Interviewer: The target is an Immunity protein 45 domain-containing protein from Bacteroidota: MEKLIDYTETSIPRGTIFKCKGVYPYEEVVYFLLCELGDSYGLMVISGYKAGLVYVRFPKESIPEGYKFGLRADWLKENWQKWGYIDCQLKDVYICENTEMFSLL

The starting nanobody, numbered sequentially like the target, is: EVQLVESGGGLVQPGRSLTLSCAASGFTLSYIIAGWYRQAPGKQRELVAAIIVGITFYADSVKGRFTISRDNAKNSIYLQMNSLRPEDTALYYCARIIIYGLDTDAVWGQGTQVTVSS

The two are predicted to dock like this:
Amino acid sequence: MEKLIDYTETSIPRGTIFKCKGVYPYEEVVYFLLCELGDSYGLMVISGYKAGLVYVRFPKESIPEGYKFGLRADWLKENWQKWGYIDCQLKDVYICENTEMFSLL
Amino acid sequence: EVQLVESGGGLVQPGRSLTLSCAASGFTLSYIIAGWYRQAPGKQRELVAAIIVGITFYADSVKGRFTISRDNAKNSIYLQMNSLRPEDTALYYCARIIIYGLDTDAVWGQGTQVTVSS
Repeated sequence: MEKLIDYTETSIPRGTIFKCKGVYPYEEVVYFLLCELGDSYGLMVISGYKAGLVYVRFPKESIPEGYKFGLRADWLKENWQKWGYIDCQLKDVYICENTEMFSLL
Repeated sequence: EVQLVESGGGLVQPGRSLTLSCAASGFTLSYIIAGWYRQAPGKQRELVAAIIVGITFYADSVKGRFTISRDNAKNSIYLQMNSLRPEDTALYYCARIIIYGLDTDAVWGQGTQVTVSS
């Protein structure tokens, strides 16, 4: 599992899962799915009793002009404080590998 | 209570196809995370495929051969299994996958047997 701040690719593909520290009274850890929402990307909660709720829709500048393979990584890191999960600092955001969280069942 | 019922298993020859179905009954709105797992005799249960909304995840051993899909109107998920191999022989379970903080758990069906043999 890699920290978002250490992510080196230029884009983050749809379907990427973020693991974020939560705060009382919510879950200790909150998982988000990076998904397409209209003409941009956003975060959907995929854990706990709030699973299925859209947390945020990112603005159009979060994707590169003419580029269709994902969310700008540099934009997300630069804008996490405003557009990311409010209760989790950038340094505490992790990227989950594809099937890792499903394989332990 | 949600109950999951798998169907579509059977005995087939190598190279053939099967489609597994999993219907949820009882109360449920759309579950956001669902999947198929399998367990062969004497082995640990393993992930085959998972689906979140429209985004799919596959075990390496089945990529390109199996396709998970979802029909929210029928409250069902499906597993299309093509190019079946003897090593695909297993009891196949559908699951609604539940994440609680650091833990992952599931609601399981009873399973449907797939046997691939000459």

Designer: Every structure and binding outcome here is a prediction from a modeled interface, not a measurement.

Interviewer: How does the first candidate, I52L/Y58N, compare with the start?

Designer: It comes out about level, so the starting design stays. In the binder's CDR2, Ile52 rests against target Leu33, Ile46 and Phe102, whereas leucine keeps only Ile46. Position 58 merely grazes the target with either side chain. The pose shifts, costing binder Tyr37 its hydrogen bond to the target's Phe102 backbone but bringing binder Tyr31 against target Met44, so losses and gains may cancel.

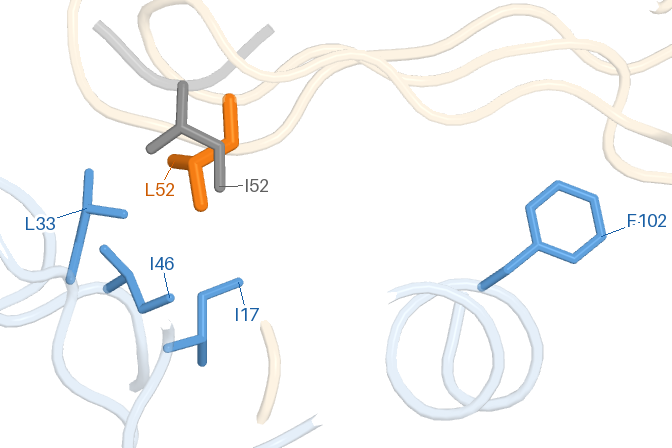
I52L beside target Leu33, Ile46 and Phe102, with the old side chain gray, the new one orange and target residues blue. Each close-up shows one of several predicted models, with close polar atoms joined by dashes; the discussion ignores those that don't recur across predictions.

Interviewer: What about Y100L/A106G?

Designer: It underperforms badly in silico. Both changes lie in CDR3, where Tyr100 has no steady contact and Ala106 touches target Leu105. Glycine removes that methyl group and may loosen the loop, but the candidate has no reliable pose, and either change could be responsible.

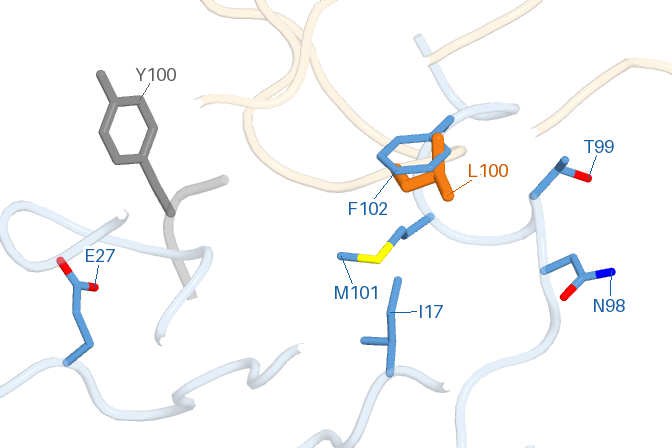
Y100L laid onto the earlier pose, with target Glu27, Met101 and Phe102.

Interviewer: And I32L/A106P?

Designer: That pair is computed to be strongly unfavorable, with no dependable placement on the target. Ile32 in CDR1 normally lies against target Ile46, Ala51 and Gly52, where leucine's different branching may fit poorly. Proline at binder position 106 restricts the backbone and removes its amide hydrogen, which could distort CDR3 near target Leu105.

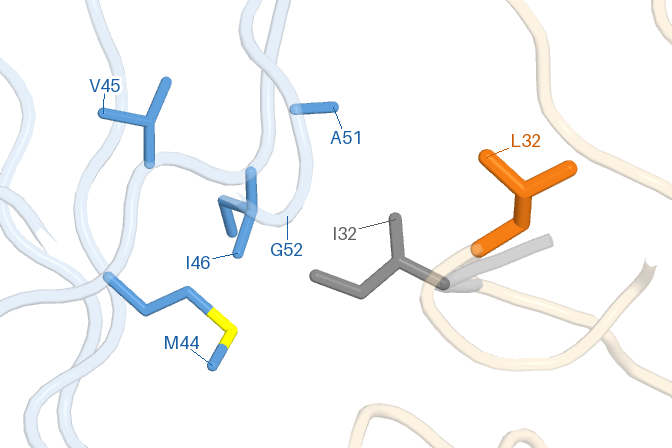
I32L laid onto the earlier pose, with target Ile46, Ala51 and Gly52.

Interviewer: What happens with I97V/L102G?

Designer: It comes out behind the start in the prediction. In CDR3, Ile97 meets target Phe102 and Leu105, while Leu102 covers target Val29. Both changes remove nonpolar surface, which plausibly weakens the packing, though the new pose is too uncertain to show it.

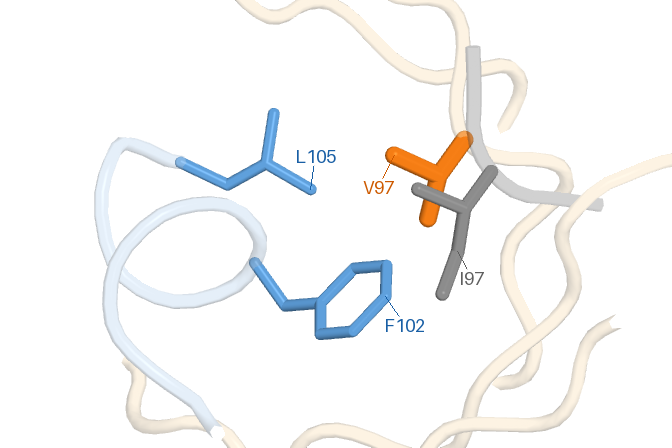
I97V with target Phe102 and Leu105.

Interviewer: How does I55Y/T104L fare?

Designer: It outperforms the start in silico and becomes the best design so far. Tyr55 in CDR2 keeps isoleucine's contacts with target Arg14, Gly15 and Leu33, reaches Cys35, and hydrogen-bonds to the Glu36 backbone. A ring tipped with a hydroxyl seems suited to this strand surface. In CDR3, Leu104 gives up threonine's hydrogen bond to the target's Met101 backbone and sits against Met101, Phe102 and Leu105. Both changes carry forward, with their separate effects unresolved.

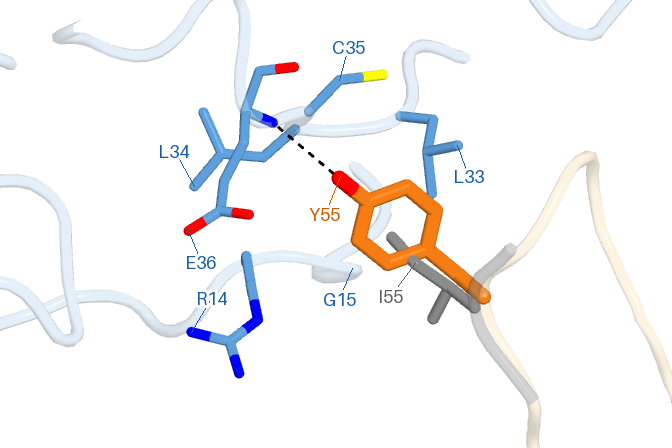
I55Y with target Arg14, Gly15, Leu33, Cys35 and Glu36.

Interviewer: From there, what does Y55F/L102F do?

Designer: It is computed to be unfavorable. Binder Phe55 preserves the ring's packing but has no hydroxyl to bond with the target's Glu36 backbone. Binder Phe102 keeps target Val29 and adds Lys19. The missing hydrogen bond is a likely cost, although the bulkier CDR3 residue could also contribute.

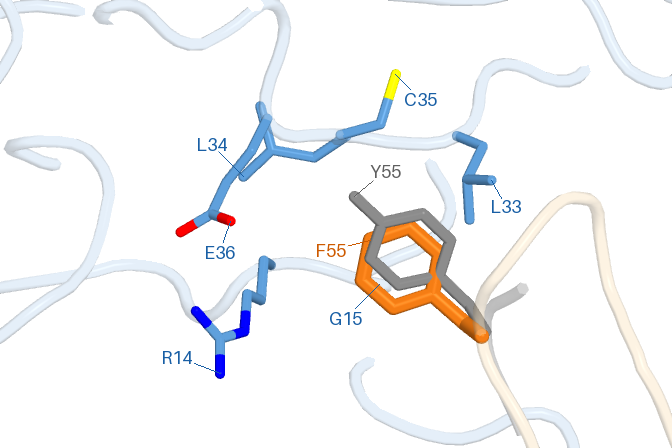
Y55F with target Arg14, Leu33, Cys35 and Glu36.

Interviewer: What is the prediction for A50D/L104I?

Designer: It comes out far behind, and no trustworthy pose emerges. Ala50 in CDR2 sits against target Phe102, so aspartate would probably bury a charge beside a nonpolar ring. Isoleucine at binder position 104 branches closer to the backbone and may also disturb the fit against target Met101, Phe102 and Leu105.

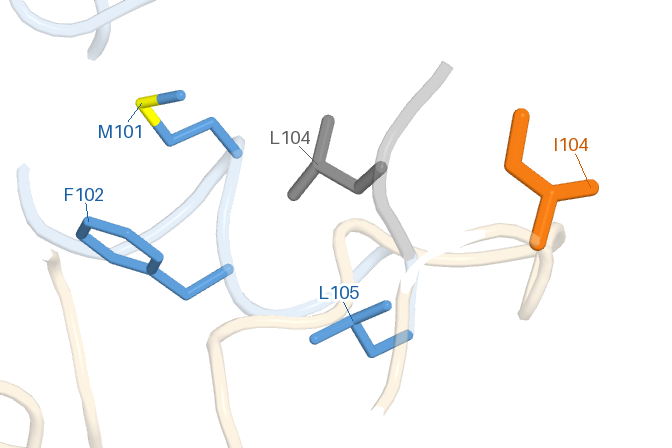
L104I laid onto the earlier pose, with target Met101, Phe102 and Leu105.

Interviewer: And for D103K/L104T?

Designer: This candidate comes out ahead in the prediction, and both changes join Tyr55 in the best design so far. Restoring binder Thr104 recovers the hydrogen bond to the target's Met101 backbone and keeps contact with Phe102, though not Leu105. Elsewhere, binder Ile33 gains target Ile46, and binder Ile97 loses target Leu105. Neither aspartate nor lysine at binder position 103 makes a steady contact, but the charge reversal could act indirectly, so threonine cannot take sole credit.

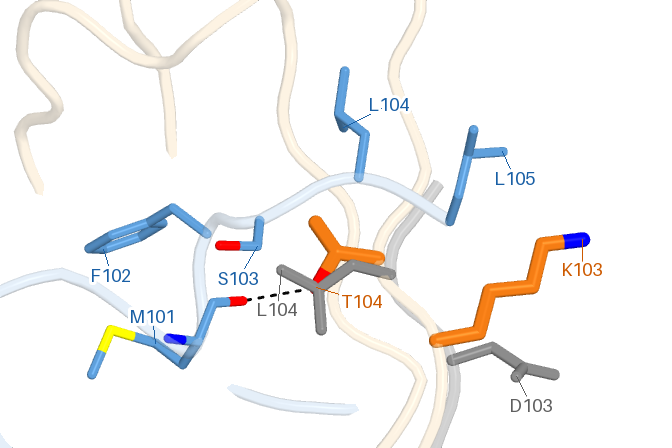
D103K/L104T with target Met101, Phe102 and Leu105.

Interviewer: Where does I97M/I99E land?

Designer: Far behind in the prediction, without a convincing pose. Ile99 in CDR3 nestles among target Tyr31, Ser47 and Phe102, and its backbone hydrogen-bonds to that of target Gly48. Glutamate would likely pay heavily for shedding water there. Methionine at binder position 97 also puts a longer, more flexible chain where isoleucine meets target Phe102.

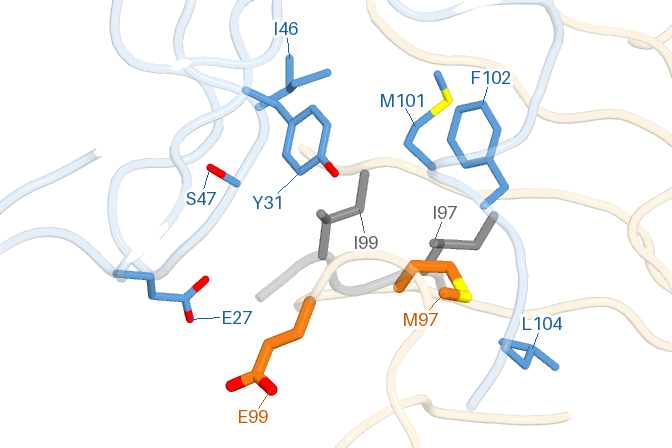
I97M/I99E laid onto the earlier pose, with target Tyr31, Ser47, Met101 and Phe102.

Interviewer: How about A50W/Y55D?

Designer: It underperforms by a wide margin in silico and cannot be placed with confidence. Tryptophan is probably too large for the space binder Ala50 fills beside target Phe102. Aspartate at binder position 55 lacks the ring that covers target Leu33 and Cys35, and probably the reach to the Glu36 backbone.

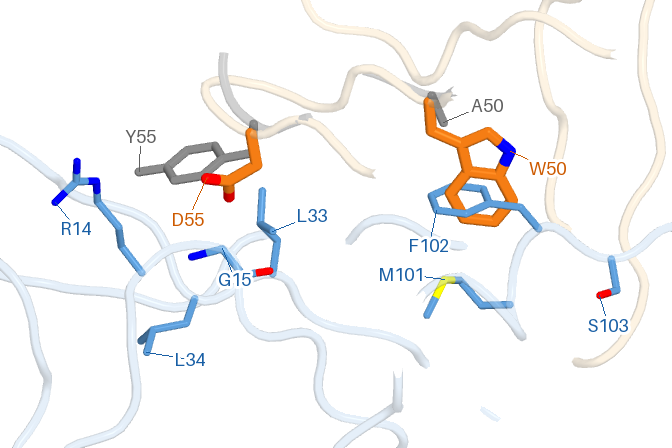
A50W/Y55D laid onto the earlier pose, with target Arg14, Gly15, Leu33 and Phe102.

Interviewer: What comes of Y31N/A34M?

Designer: The pair is computed to be favorable and is carried into the best design so far. In CDR1, Tyr31 has no steady contact, whereas Asn31 lies against target Met44 and Gly52 and hydrogen-bonds to the Gly52 backbone. A short amide may suit the main chain that glycine leaves exposed. Binder position 34 has no lasting contact before or after, though methionine might support the loop from within. Binder Arg45 also gains target Leu104, while binder Ile52 loses target Phe102.

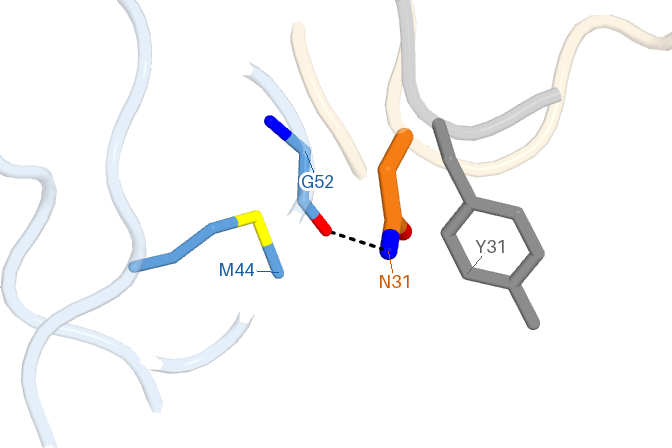
Y31N with target Met44 and Gly52.

Interviewer: How does F57V/G101Y compare?

Designer: It is computed to be much less favorable, and its pose is unresolved. Phe57 in CDR2 spans target Ile17 and Phe102, probably too far for valine. Gly101 in CDR3 just brushes target Val29, Tyr31 and Ser47, so a tyrosine there could crowd that surface or alter the loop's turn.

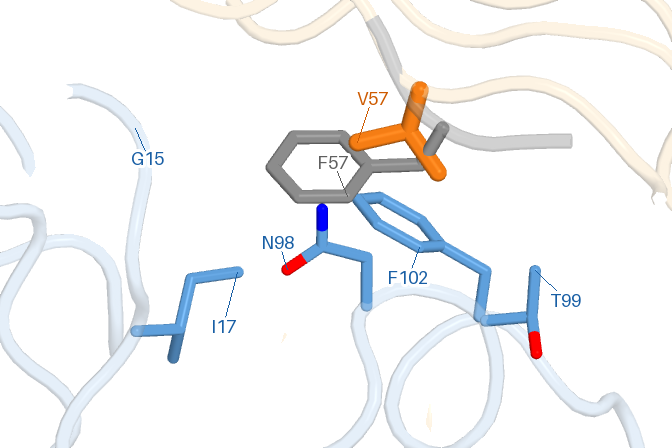
F57V with target Ile17, Asn98 and Phe102.

Interviewer: And Y55V/I99L?

Designer: It underperforms the best design so far in silico. Binder Val55 touches only target Gly15, losing Arg14, Leu33, Cys35 and the Glu36 hydrogen bond. Binder Leu99 retains the backbone bond to target Gly48 and most neighbors, exchanging Phe102 for Ile46. The contacts point more toward position 55, although the pair does not isolate it.

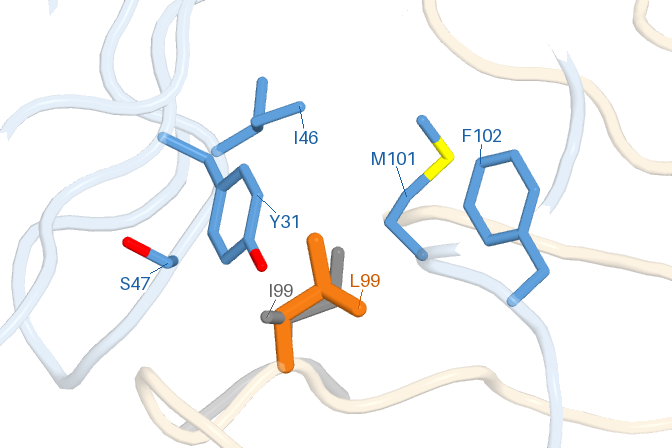
I99L with target Tyr31, Ile46, Ser47, Met101 and Phe102.

Interviewer: What does I33T/G101A give?

Designer: A candidate that comes out far behind in the prediction, with no reliable pose. Threonine puts a hydroxyl where Ile33 in CDR1 offers a nonpolar surface to target Phe102. Alanine adds only a methyl at binder position 101, but the loop may need glycine's backbone freedom near target Val29, Tyr31 and Ser47. That would also fit the result with tyrosine there.

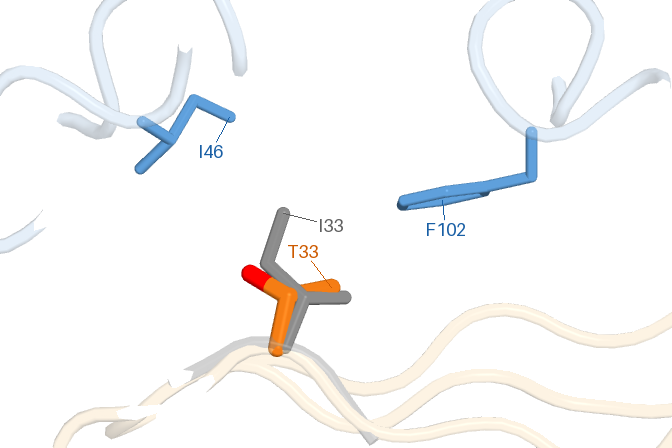
I33T laid onto the earlier pose, with target Ile46 and Phe102.

Interviewer: What happens with F57N/Y58I?

Designer: It underperforms heavily in silico. Binder Asn57 hydrogen-bonds to target Asn98 but gives up the ring's contacts with Ile17 and Phe102. Binder Ile58 loses tyrosine's faint touch on target Thr99, and framework contacts move from target Leu104 to Leu105. The new hydrogen bond apparently does not repay the lost nonpolar packing.

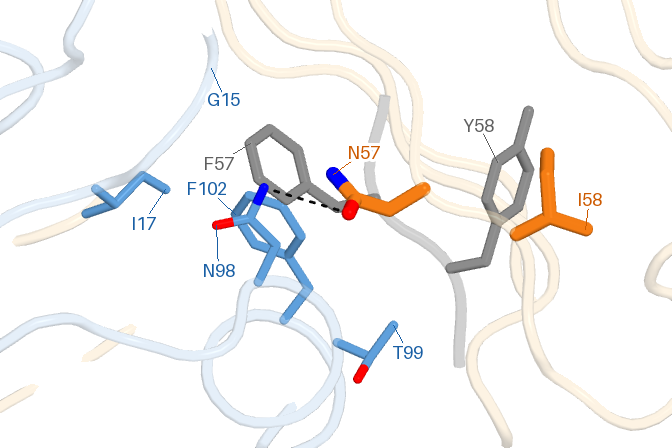
F57N/Y58I with target Ile17, Asn98, Thr99 and Phe102.

Interviewer: How does F57M/T104V do?

Designer: It is computed to be strongly unfavorable. Binder Met57 still reaches target Phe102 but trades Ile17 for Thr99. Binder Val104 resembles threonine in shape but lacks its hydroxyl, and it touches target Leu105 in place of bonding to Met101 and meeting Phe102. Binder Ala50 loses target Phe102 too. Nonpolar character alone seems insufficient at one or both changed positions.

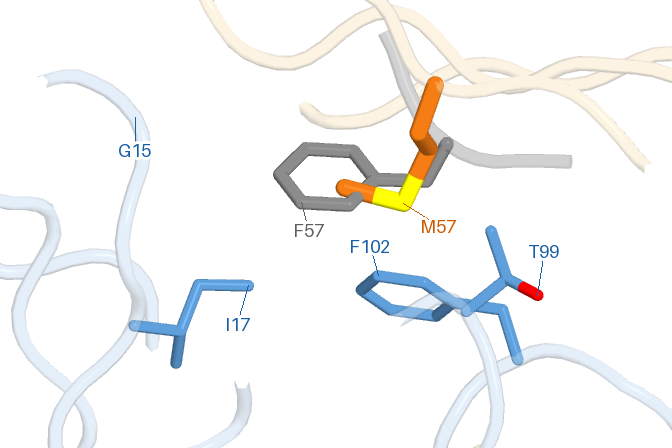
F57M with target Ile17, Thr99 and Phe102.

Interviewer: Which design is best overall?

Designer: The one carrying Y31N/A34M/I55Y/D103K. It comes out far ahead of the start in the prediction, and its interface is modeled with moderate confidence. Its sequence is: EVQLVESGGGLVQPGRSLTLSCAASGFTLSNIIMGWYRQAPGKQRELVAAIIVGYTFYADSVKGRFTISRDNAKNSIYLQMNSLRPEDTALYYCARIIIYGLKTDAVWGQGTQVTVSS

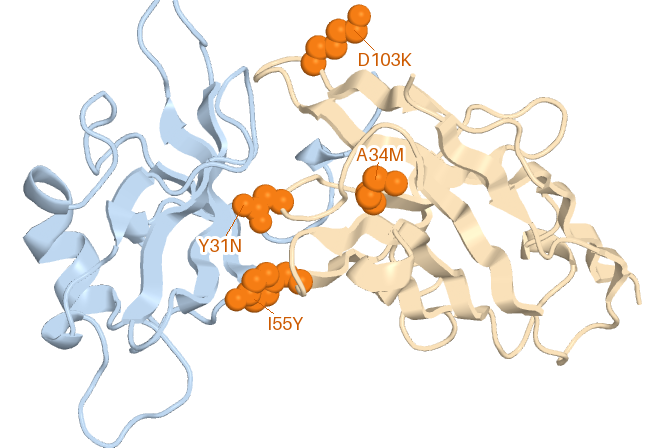
The whole final complex, with the target pale blue, the binder pale orange and side chains that differ from the start as orange spheres.

Interviewer: So what does this target want from a binder?

Designer: The predictions favor a close, nonpolar enclosure for the target's helical Phe102, built from binder Ile33, Leu47, Ile97 and Ile99, a small Ala50 and an aromatic Phe57. Alongside it, binder Ile52 and Val53 cover target Leu33, Ile46 and Met44.

Around that core, they favor hydrogen bonds to the target's backbone: binder Tyr55 to Glu36, Asn31 to Gly52, Thr104 to Met101, Tyr37 to Phe102, and the Ile99 main chain to Gly48.

They disfavor binders with a negative charge at 50 or 99, bulk at 50, a substitute for Tyr55 or Phe57, or changes at Gly101 or Ala106 that may reshape CDR3. Because every candidate pairs two changes, each preference for a single position remains an inference.